The target is coenzyme PQQ synthesis protein D (PqqD) from Actinomycetes, or possibly one domain of it. The binding site spans a set of strands, their neighbouring loops and an adjacent helical surface. The binder is a nanobody of 121 residues.

Target sequence: MPDLARLDPAFPPVRPSRHVRATVTDDGAMLLDLRGRGRWYALPASGARWWRHLAAGATADQAAEAVAAHYRIDPTRVRADIQAMVADLLSRGLLEIVGRKRRRWWPW

Starting binder sequence: QVQLQESGGGLVQPGGSLRLSCAASGFTIDDYYMSWVRQAPGEGREWVSSISGGGDTTWYADSVKGRFTIARDNVKNTLYLLMDSLKSDDTAVYYCAKHDARGLLYEPGYWGQGTQVTVSS

A model of the two together, with the target as the first chain:
Amino acid sequence: MPDLARLDPAFPPVRPSRHVRATVTDDGAMLLDLRGRGRWYALPASGARWWRHLAAGATADQAAEAVAAHYRIDPTRVRADIQAMVADLLSRGLLEIVGRKRRRWWPW
Amino acid sequence: QVQLQESGGGLVQPGGSLRLSCAASGFTIDDYYMSWVRQAPGEGREWVSSISGGGDTTWYADSVKGRFTIARDNVKNTLYLLMDSLKSDDTAVYYCAKHDARGLLYEPGYWGQGTQVTVSS
Repeated sequence: MPDLARLDPAFPPVRPSRHVRATVTDDGAMLLDLRGRGRWYALPASGARWWRHLAAGATADQAAEAVAAHYRIDPTRVRADIQAMVADLLSRGLLEIVGRKRRRWWPW
Repeated sequence: QVQLQESGGGLVQPGGSLRLSCAASGFTIDDYYMSWVRQAPGEGREWVSSISGGGDTTWYADSVKGRFTIARDNVKNTLYLLMDSLKSDDTAVYYCAKHDARGLLYEPGYWGQGTQVTVSS
């Protein structure tokens, strides 16, 4: 298969937020937001699989490719769904962008 | 409207057992992901266990895996947490929560008032 389904290389890399505690199974995942509001979020099975790969060090694109291969679906479709999911997770603070952000030196 | 009422907490010795109940009204419990969370004095909330809507998939925090069991009774519209081999670290107020769907994610929309579990000798 051609690798035409890869995410745009200019898109900043993402990783699970340090404020999230995740429990991941084959049937779904629970993401607990540790920032004290008592909120947690469920991912369906496909999102849980994507999260597992990302948490293990894969890029968002590599994780999307793994999901597409597992379910035997068009990588271009998976990529579009993953872009929407990444945007939603970022907006909720469940992912963070890796890169130039200056890290504060306070522990909280 | 949606209501959740936890009960079944109490004082128990280490190694003991309790069954918590969460009676739900205003919605059908089997249609939603449901969760138990707990909060010890002076600490943030800790997720304990969840059960899927419509299915029997369950999830447990590492701290309770093998000791706690989440279960659902659709006739009584009630969620349960069966707790065995209780430890002092399990001392907390326990809440049940109903999830709502939002986009690709589900998040809790409601929770109850909680029930106190105290494990001490």

Residues are numbered sequentially along each chain, without an antibody numbering scheme. The target's strands present T23, M30, L32, W40, Y41 and A42, while its helical surface presents M85, D88, L89 and R92. All structures and binding outcomes here are computed predictions, not laboratory measurements. Each round tests a variant against the parent sequence, the best design up to that point.

Round 1 changes R to Y at position 102 and L to Y at position 105, both in the binder's CDR3 loop. R102 only grazes the target's D88 and R92, whereas L105 nestles against its Y41, L43, L89 and R92. Would two tyrosines strengthen the binder's grip?

Prediction: No, they weaken the modelled grip. The variant cannot be placed reliably on the target. A bulky tyrosine with a polar tip may fit poorly in the leucine's largely hydrophobic niche, though either mutation could be responsible.

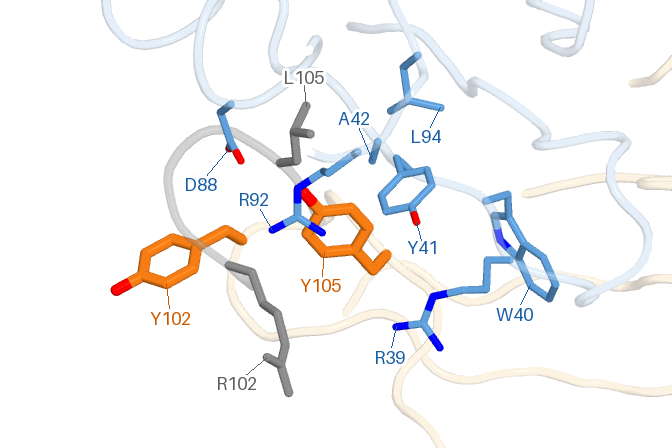
R to Y at position 102 and L to Y at position 105 are overlaid on the parent's pose, with old side chains gray, new ones orange and target residues, including Y41, D88 and R92, blue. Here and below, any dashes link polar atoms that lie close in one sampled model; the discussion ignores those that don't recur across predictions.

Round 2 changes S to T at position 35 in CDR1 and E to Y at position 107 in CDR3. S35 touches and hydrogen-bonds to the target's W40. E107 rests on the target's Y41 and forms a salt bridge with its R92. Does this pair help or hurt?

Prediction: It hurts computed binding. No dependable pose emerges. Tyrosine lacks the charge for a salt bridge, and threonine's extra methyl may crowd the target's W40, but the two effects cannot be separated.

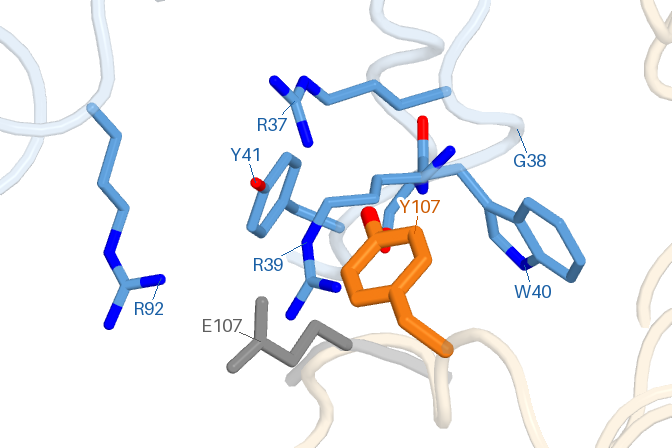
E to Y at position 107 is overlaid on the parent's pose near target W40, Y41 and R92.

Round 3 changes Y to S at position 106 in CDR3. Y106 leans on the target's A42, and their backbones share a hydrogen bond. Would this variant bind better or worse than the parent sequence?

Prediction: It is expected to bind far better, and it becomes the parent sequence. S106 keeps the backbone bond but gives up the packing. Binder L104 now reaches target P44, while binder H99 stops packing against target W40. Removing a large ring may let the loop settle more comfortably along the strand.

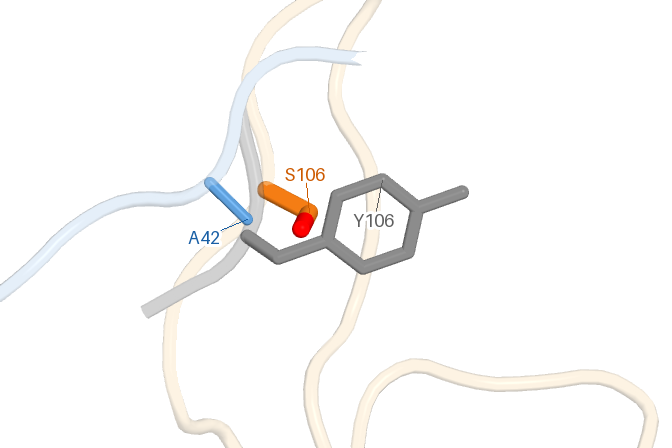
Y to S at position 106 is shown beside target A42.

Round 4 changes Y to I at position 33 in CDR1. Y33 lies against the target's M30 and A42 and hydrogen-bonds to the backbone of its L43. Would isoleucine hurt how the binder sticks?

Prediction: Yes, it is predicted to hurt badly. The binding arrangement becomes uncertain. Isoleucine is hydrophobic, but its short, branched shape probably cannot cover this patch as a flat ring does.

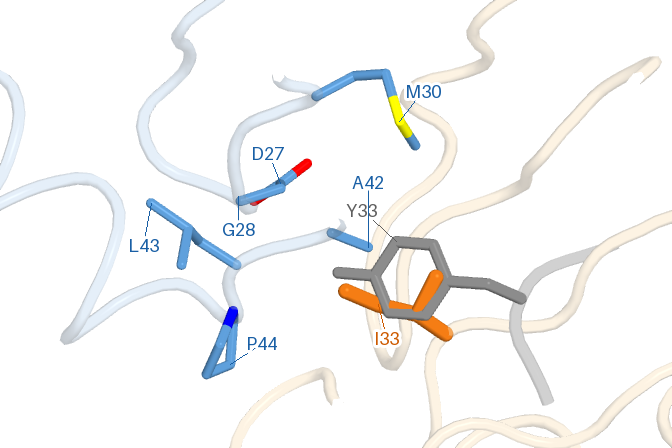
Y to I at position 33 is shown near target M30, A42 and L43.

Round 5 changes S to L at position 106, where the binder's serine makes only its backbone bond to target A42. Does leucine weaken or strengthen the association?

Prediction: It greatly weakens the computed association. No trustworthy pose results. Since both leucine and tyrosine fare much worse than serine, bulk here may interfere with the close approach of the two backbones.

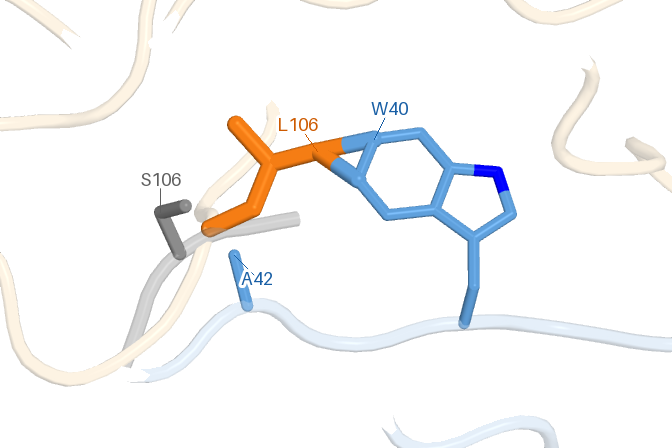
S to L at position 106 is shown with target W40 and A42.

Round 6 changes W to R at position 59 in CDR2. W59 spreads across the target's T23, G28, A29 and M30 and hydrogen-bonds to the T23 backbone. Would arginine tighten the binder's hold?

Prediction: No, the modelled hold is far weaker. The variant has no well-defined placement. Arginine can donate hydrogen bonds, but a flexible, charged chain is probably a poor substitute for a broad ring on this uncharged patch.

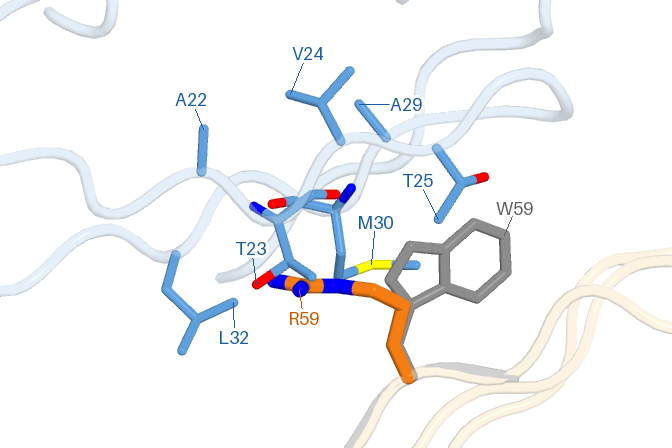
W to R at position 59 is overlaid on the parent's pose near target T23, A29 and M30.

Round 7 changes Y to R at position 33, replacing the binder ring that contacts target M30 and A42 and bonds to the target's L43 backbone. Does arginine help or hurt here?

Prediction: It hurts predicted binding severely. Its contacts cannot be assigned with confidence. Placing a charge against hydrophobic residues is likely costly, and together with isoleucine this suggests a preference for an aromatic ring.

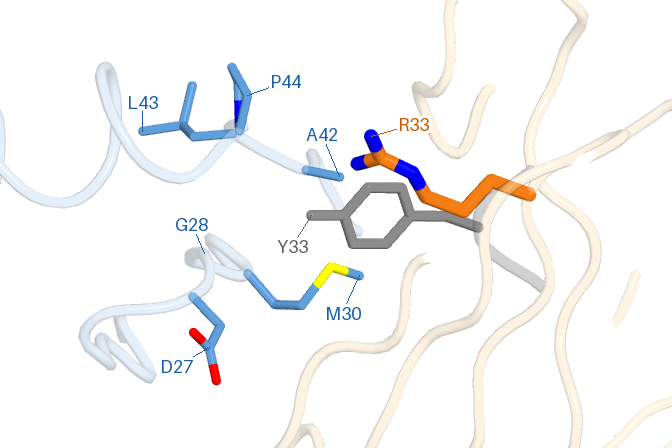
Y to R at position 33 is shown near target M30, A42 and L43.

Round 8 changes Y to F at position 33 and G to P at position 53. Binder Y33 touches target M30 and A42 and bonds to the target's L43 backbone, while G53, in CDR2, has no lasting target contact. Would this variant bind better or worse than the parent sequence?

Prediction: Better in the model, so both mutations join S106 in the parent sequence. F33 loses the hydrogen bond but packs against target M30, A42, L43 and P44, and binder L105 gains contact with target D88. The hydroxyl therefore seems dispensable. P53 still makes no steady contact but might stiffen its loop, so neither mutation can take sole credit.

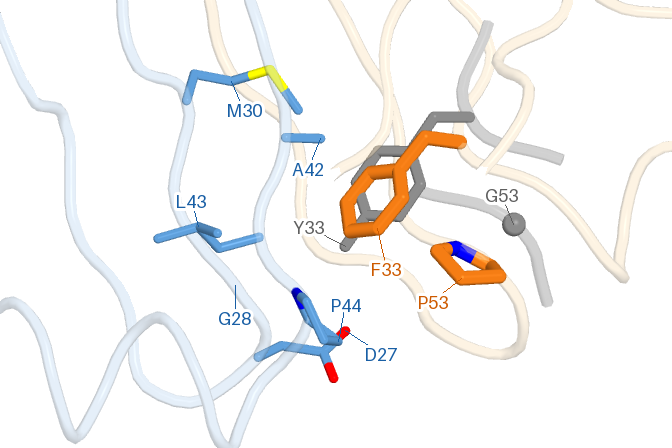
Y to F at position 33 and G to P at position 53 are shown with target M30, A42, L43 and P44.

Round 9 changes H to F at position 99 in CDR3. H99 hydrogen-bonds to the target's W40. Would phenylalanine hurt how the binder sticks?

Prediction: No, little effect is expected, and the parent sequence keeps H99. F99 touches target M30, W40, Y41 and A42, and binder S106 picks up packing against that alanine. The added contact may simply offset the lost bond or the cost of fitting a larger ring.

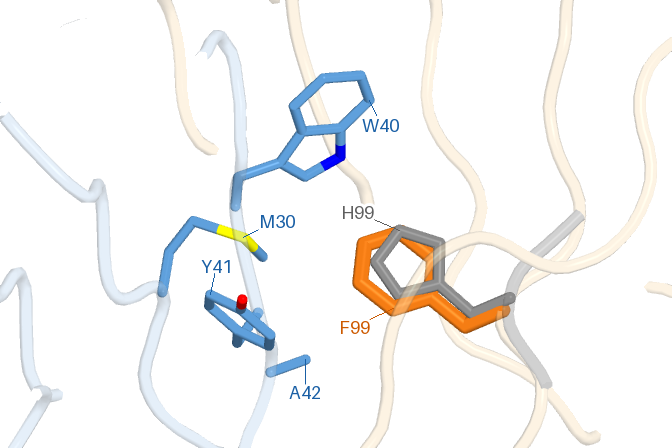
H to F at position 99 is shown among target M30, W40, Y41 and A42.

Round 10 changes S to H at position 35 and S to Y at position 50. Binder S35 touches and bonds to target W40, and S50, in CDR2, sits against target M30. Does the pair weaken or strengthen the association?

Prediction: It sharply weakens the modelled association. H35 bonds to target W40 and touches both it and M30, while Y50 bonds to target T23 and touches it, M30 and L32. However, the whole binder shifts, and its F33 loses target A42, L43 and P44 while gaining A29. The larger side chains probably push the binder out of its seat, at a cost the new contacts do not repay.

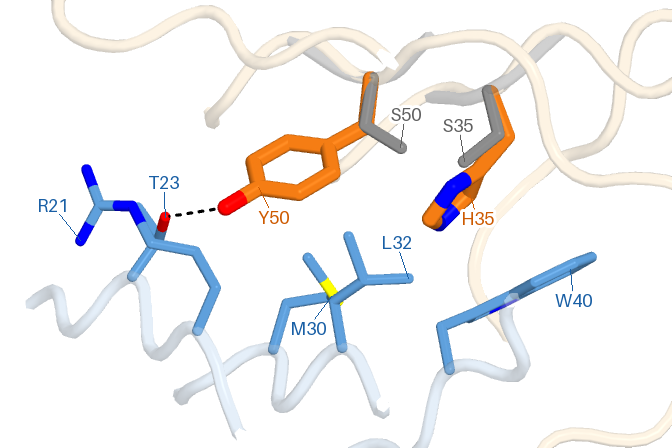
S to H at position 35 and S to Y at position 50 are shown near target T23, M30 and W40, with the parent overlaid on the new pose.

Round 11 changes W to T at position 59, where the binder's tryptophan covers target T23, G28, A29 and M30 and bonds to the T23 backbone. Would threonine strengthen the grip?

Prediction: No, the computed grip is much weaker. The complex has no reliable arrangement. Threonine is probably too small to span the patch, and like arginine it lacks the broad aromatic face.

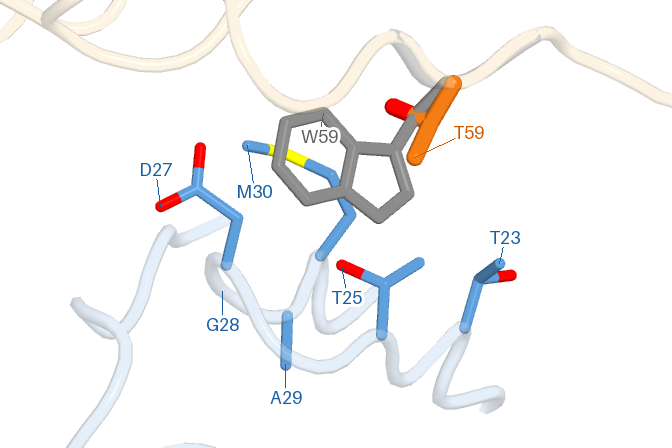
W to T at position 59 is overlaid on the parent's pose near target T23, G28, A29 and M30.

Round 12 changes F to H at position 33 and S to L at position 35. Binder F33 covers target M30, A42, L43 and P44, and binder S35 touches and bonds to target W40. Do these mutations help or hurt?

Prediction: They hurt predicted binding a great deal. The pose is left unresolved. Histidine makes the ring more polar, while leucine adds bulk and removes a hydrogen-bonding group. Either or both could explain the loss.

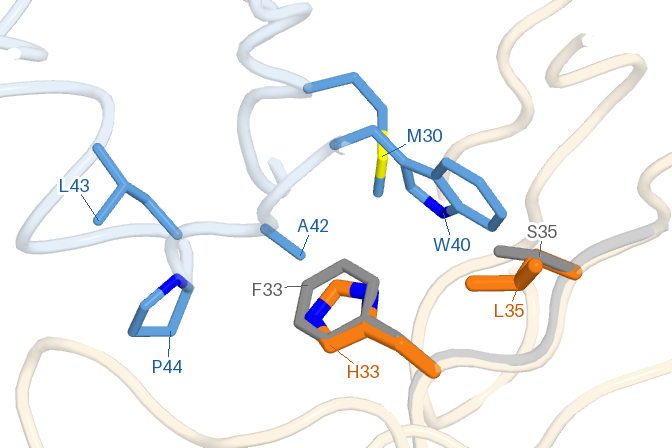
F to H at position 33 and S to L at position 35 are overlaid on the parent's pose near target M30, W40 and A42.

Round 13 changes S to A at position 106, whose backbone pairs with that of target A42. Would this variant bind better or worse than the parent sequence?

Prediction: It is expected to bind far worse. Yet the backbone bond survives, and binder H99 gains packing against target W40, so the contacts do not explain the drop. Small size alone appears insufficient. Serine's hydroxyl may help shape the loop or interact with water.

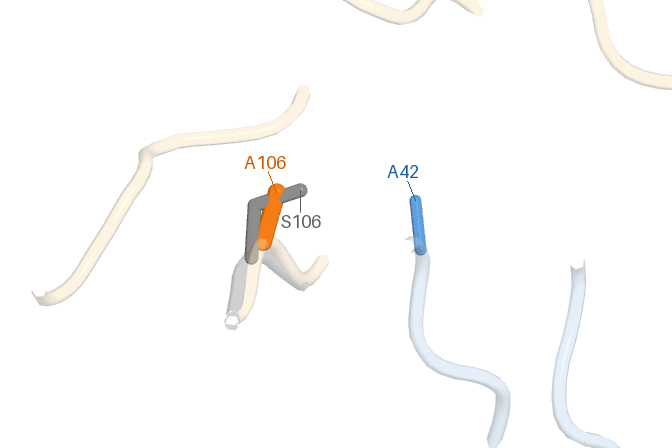
S to A at position 106 is shown beside target A42.

Round 14 changes H to L at position 99, replacing the binder histidine that hydrogen-bonds to target W40. Would leucine hurt how the binder sticks?

Prediction: No, it is predicted to help, and L99 enters the parent sequence. Leucine trades the bond for packing against target W40, which binder A97 now touches too. Binder S106 gains packing against target A42, while binder L105 loses target L43. Phenylalanine touches more residues without a benefit, so a well-fitting hydrophobic shape seems to matter more than reach.

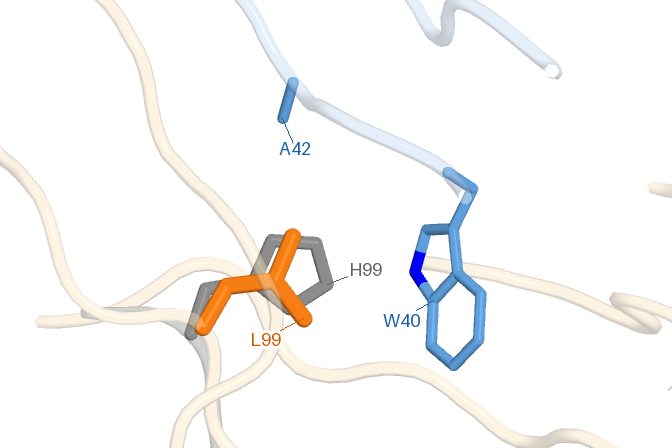
H to L at position 99 is shown with target W40 and A42.

Round 15 changes S to Y at position 50, this time alone. The binder's serine rests against target M30. Does tyrosine weaken or strengthen the association?

Prediction: It weakens the computed association drastically. No convincing pose is found. There is probably too little room for a ring here, which could also account for much of the loss in round 10.

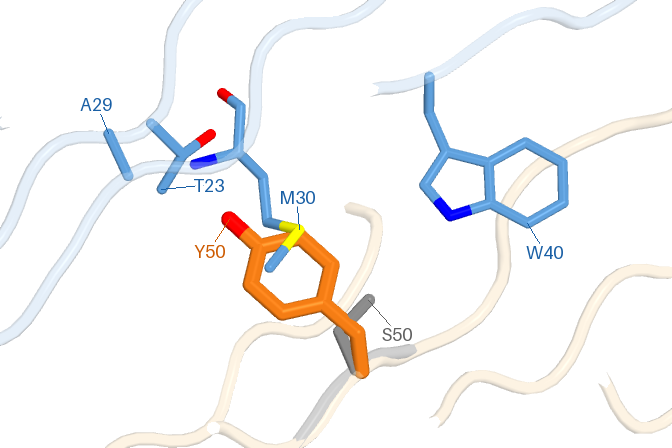
S to Y at position 50 is overlaid on the parent's pose near target T23, M30 and W40.

Round 16 changes F to W at position 33 and L to Y at position 104. Binder F33 currently touches target M30, A42 and L43, while L104, in CDR3, touches target P44, D81 and M85. Would the larger side chains strengthen the grip?

Prediction: No, they weaken the modelled grip. W33 keeps target M30 and A42 but loses L43. Y104 contacts target D81, A84 and M85 and makes a backbone hydrogen bond to D88, but leaves P44. Binder S106 also loses its packing against target A42. Extra bulk may loosen the fit along this stretch, though neither mutation is tested alone.

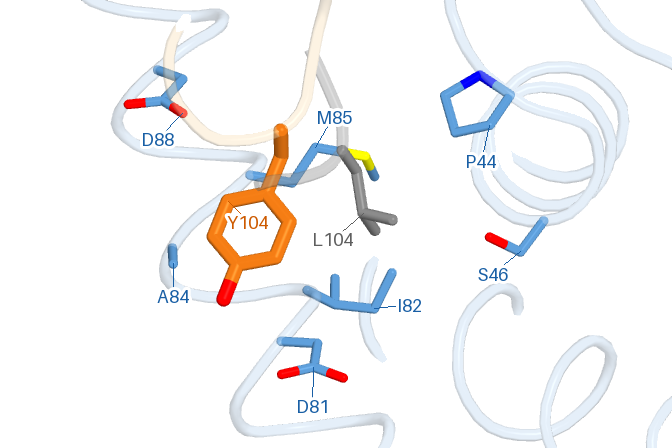
L to Y at position 104 is shown near target P44, D81, M85 and D88.

The best design overall comes from round 14 and is predicted to bind far better than the start. It carries Y to F at position 33, G to P at position 53, H to L at position 99 and Y to S at position 106.

Final binder sequence: QVQLQESGGGLVQPGGSLRLSCAASGFTIDDYFMSWVRQAPGEGREWVSSISPGGDTTWYADSVKGRFTIARDNVKNTLYLLMDSLKSDDTAVYYCAKLDARGLLSEPGYWGQGTQVTVSS

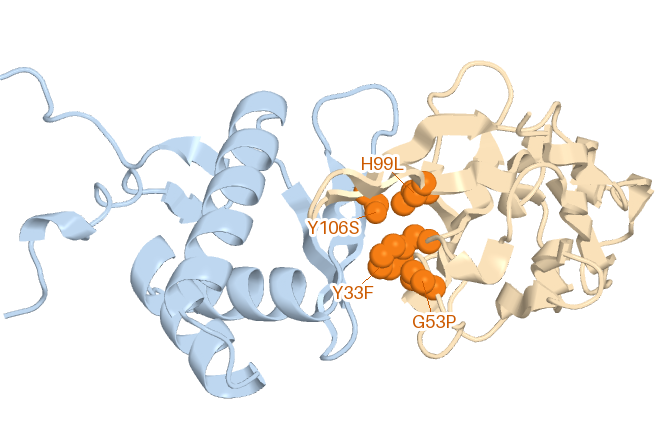
The whole final complex is shown with the target pale blue, the binder pale orange and the side chains that differ from the start as orange spheres.

Against this target, the predictions favor a close, mostly hydrophobic fit over the strands. Target W40 is surrounded by binder S35, V37, W47, A97, L99, P108 and W111, with leucine the preferred residue among those tried at position 99. Around target M30, they favor two aromatic binder residues: tryptophan at 59, and phenylalanine at 33, the latter tested only alongside proline at 53. Serine is preferred at binder position 106, where the backbone pairs with target A42. Toward the helical surface, the favored binder keeps L104, L105 and the salt bridge from E107 to target R92, although the evidence for these comes from paired mutations.

The predictions disfavor giving up the ring at binder position 33 or 59, putting tyrosine at 50, and replacing S106 with either a bulky residue or alanine. Enlarging S35 also looks risky, though it is never tested alone. Overall, they favor side chains that preserve the binder's seating over those that merely add contacts.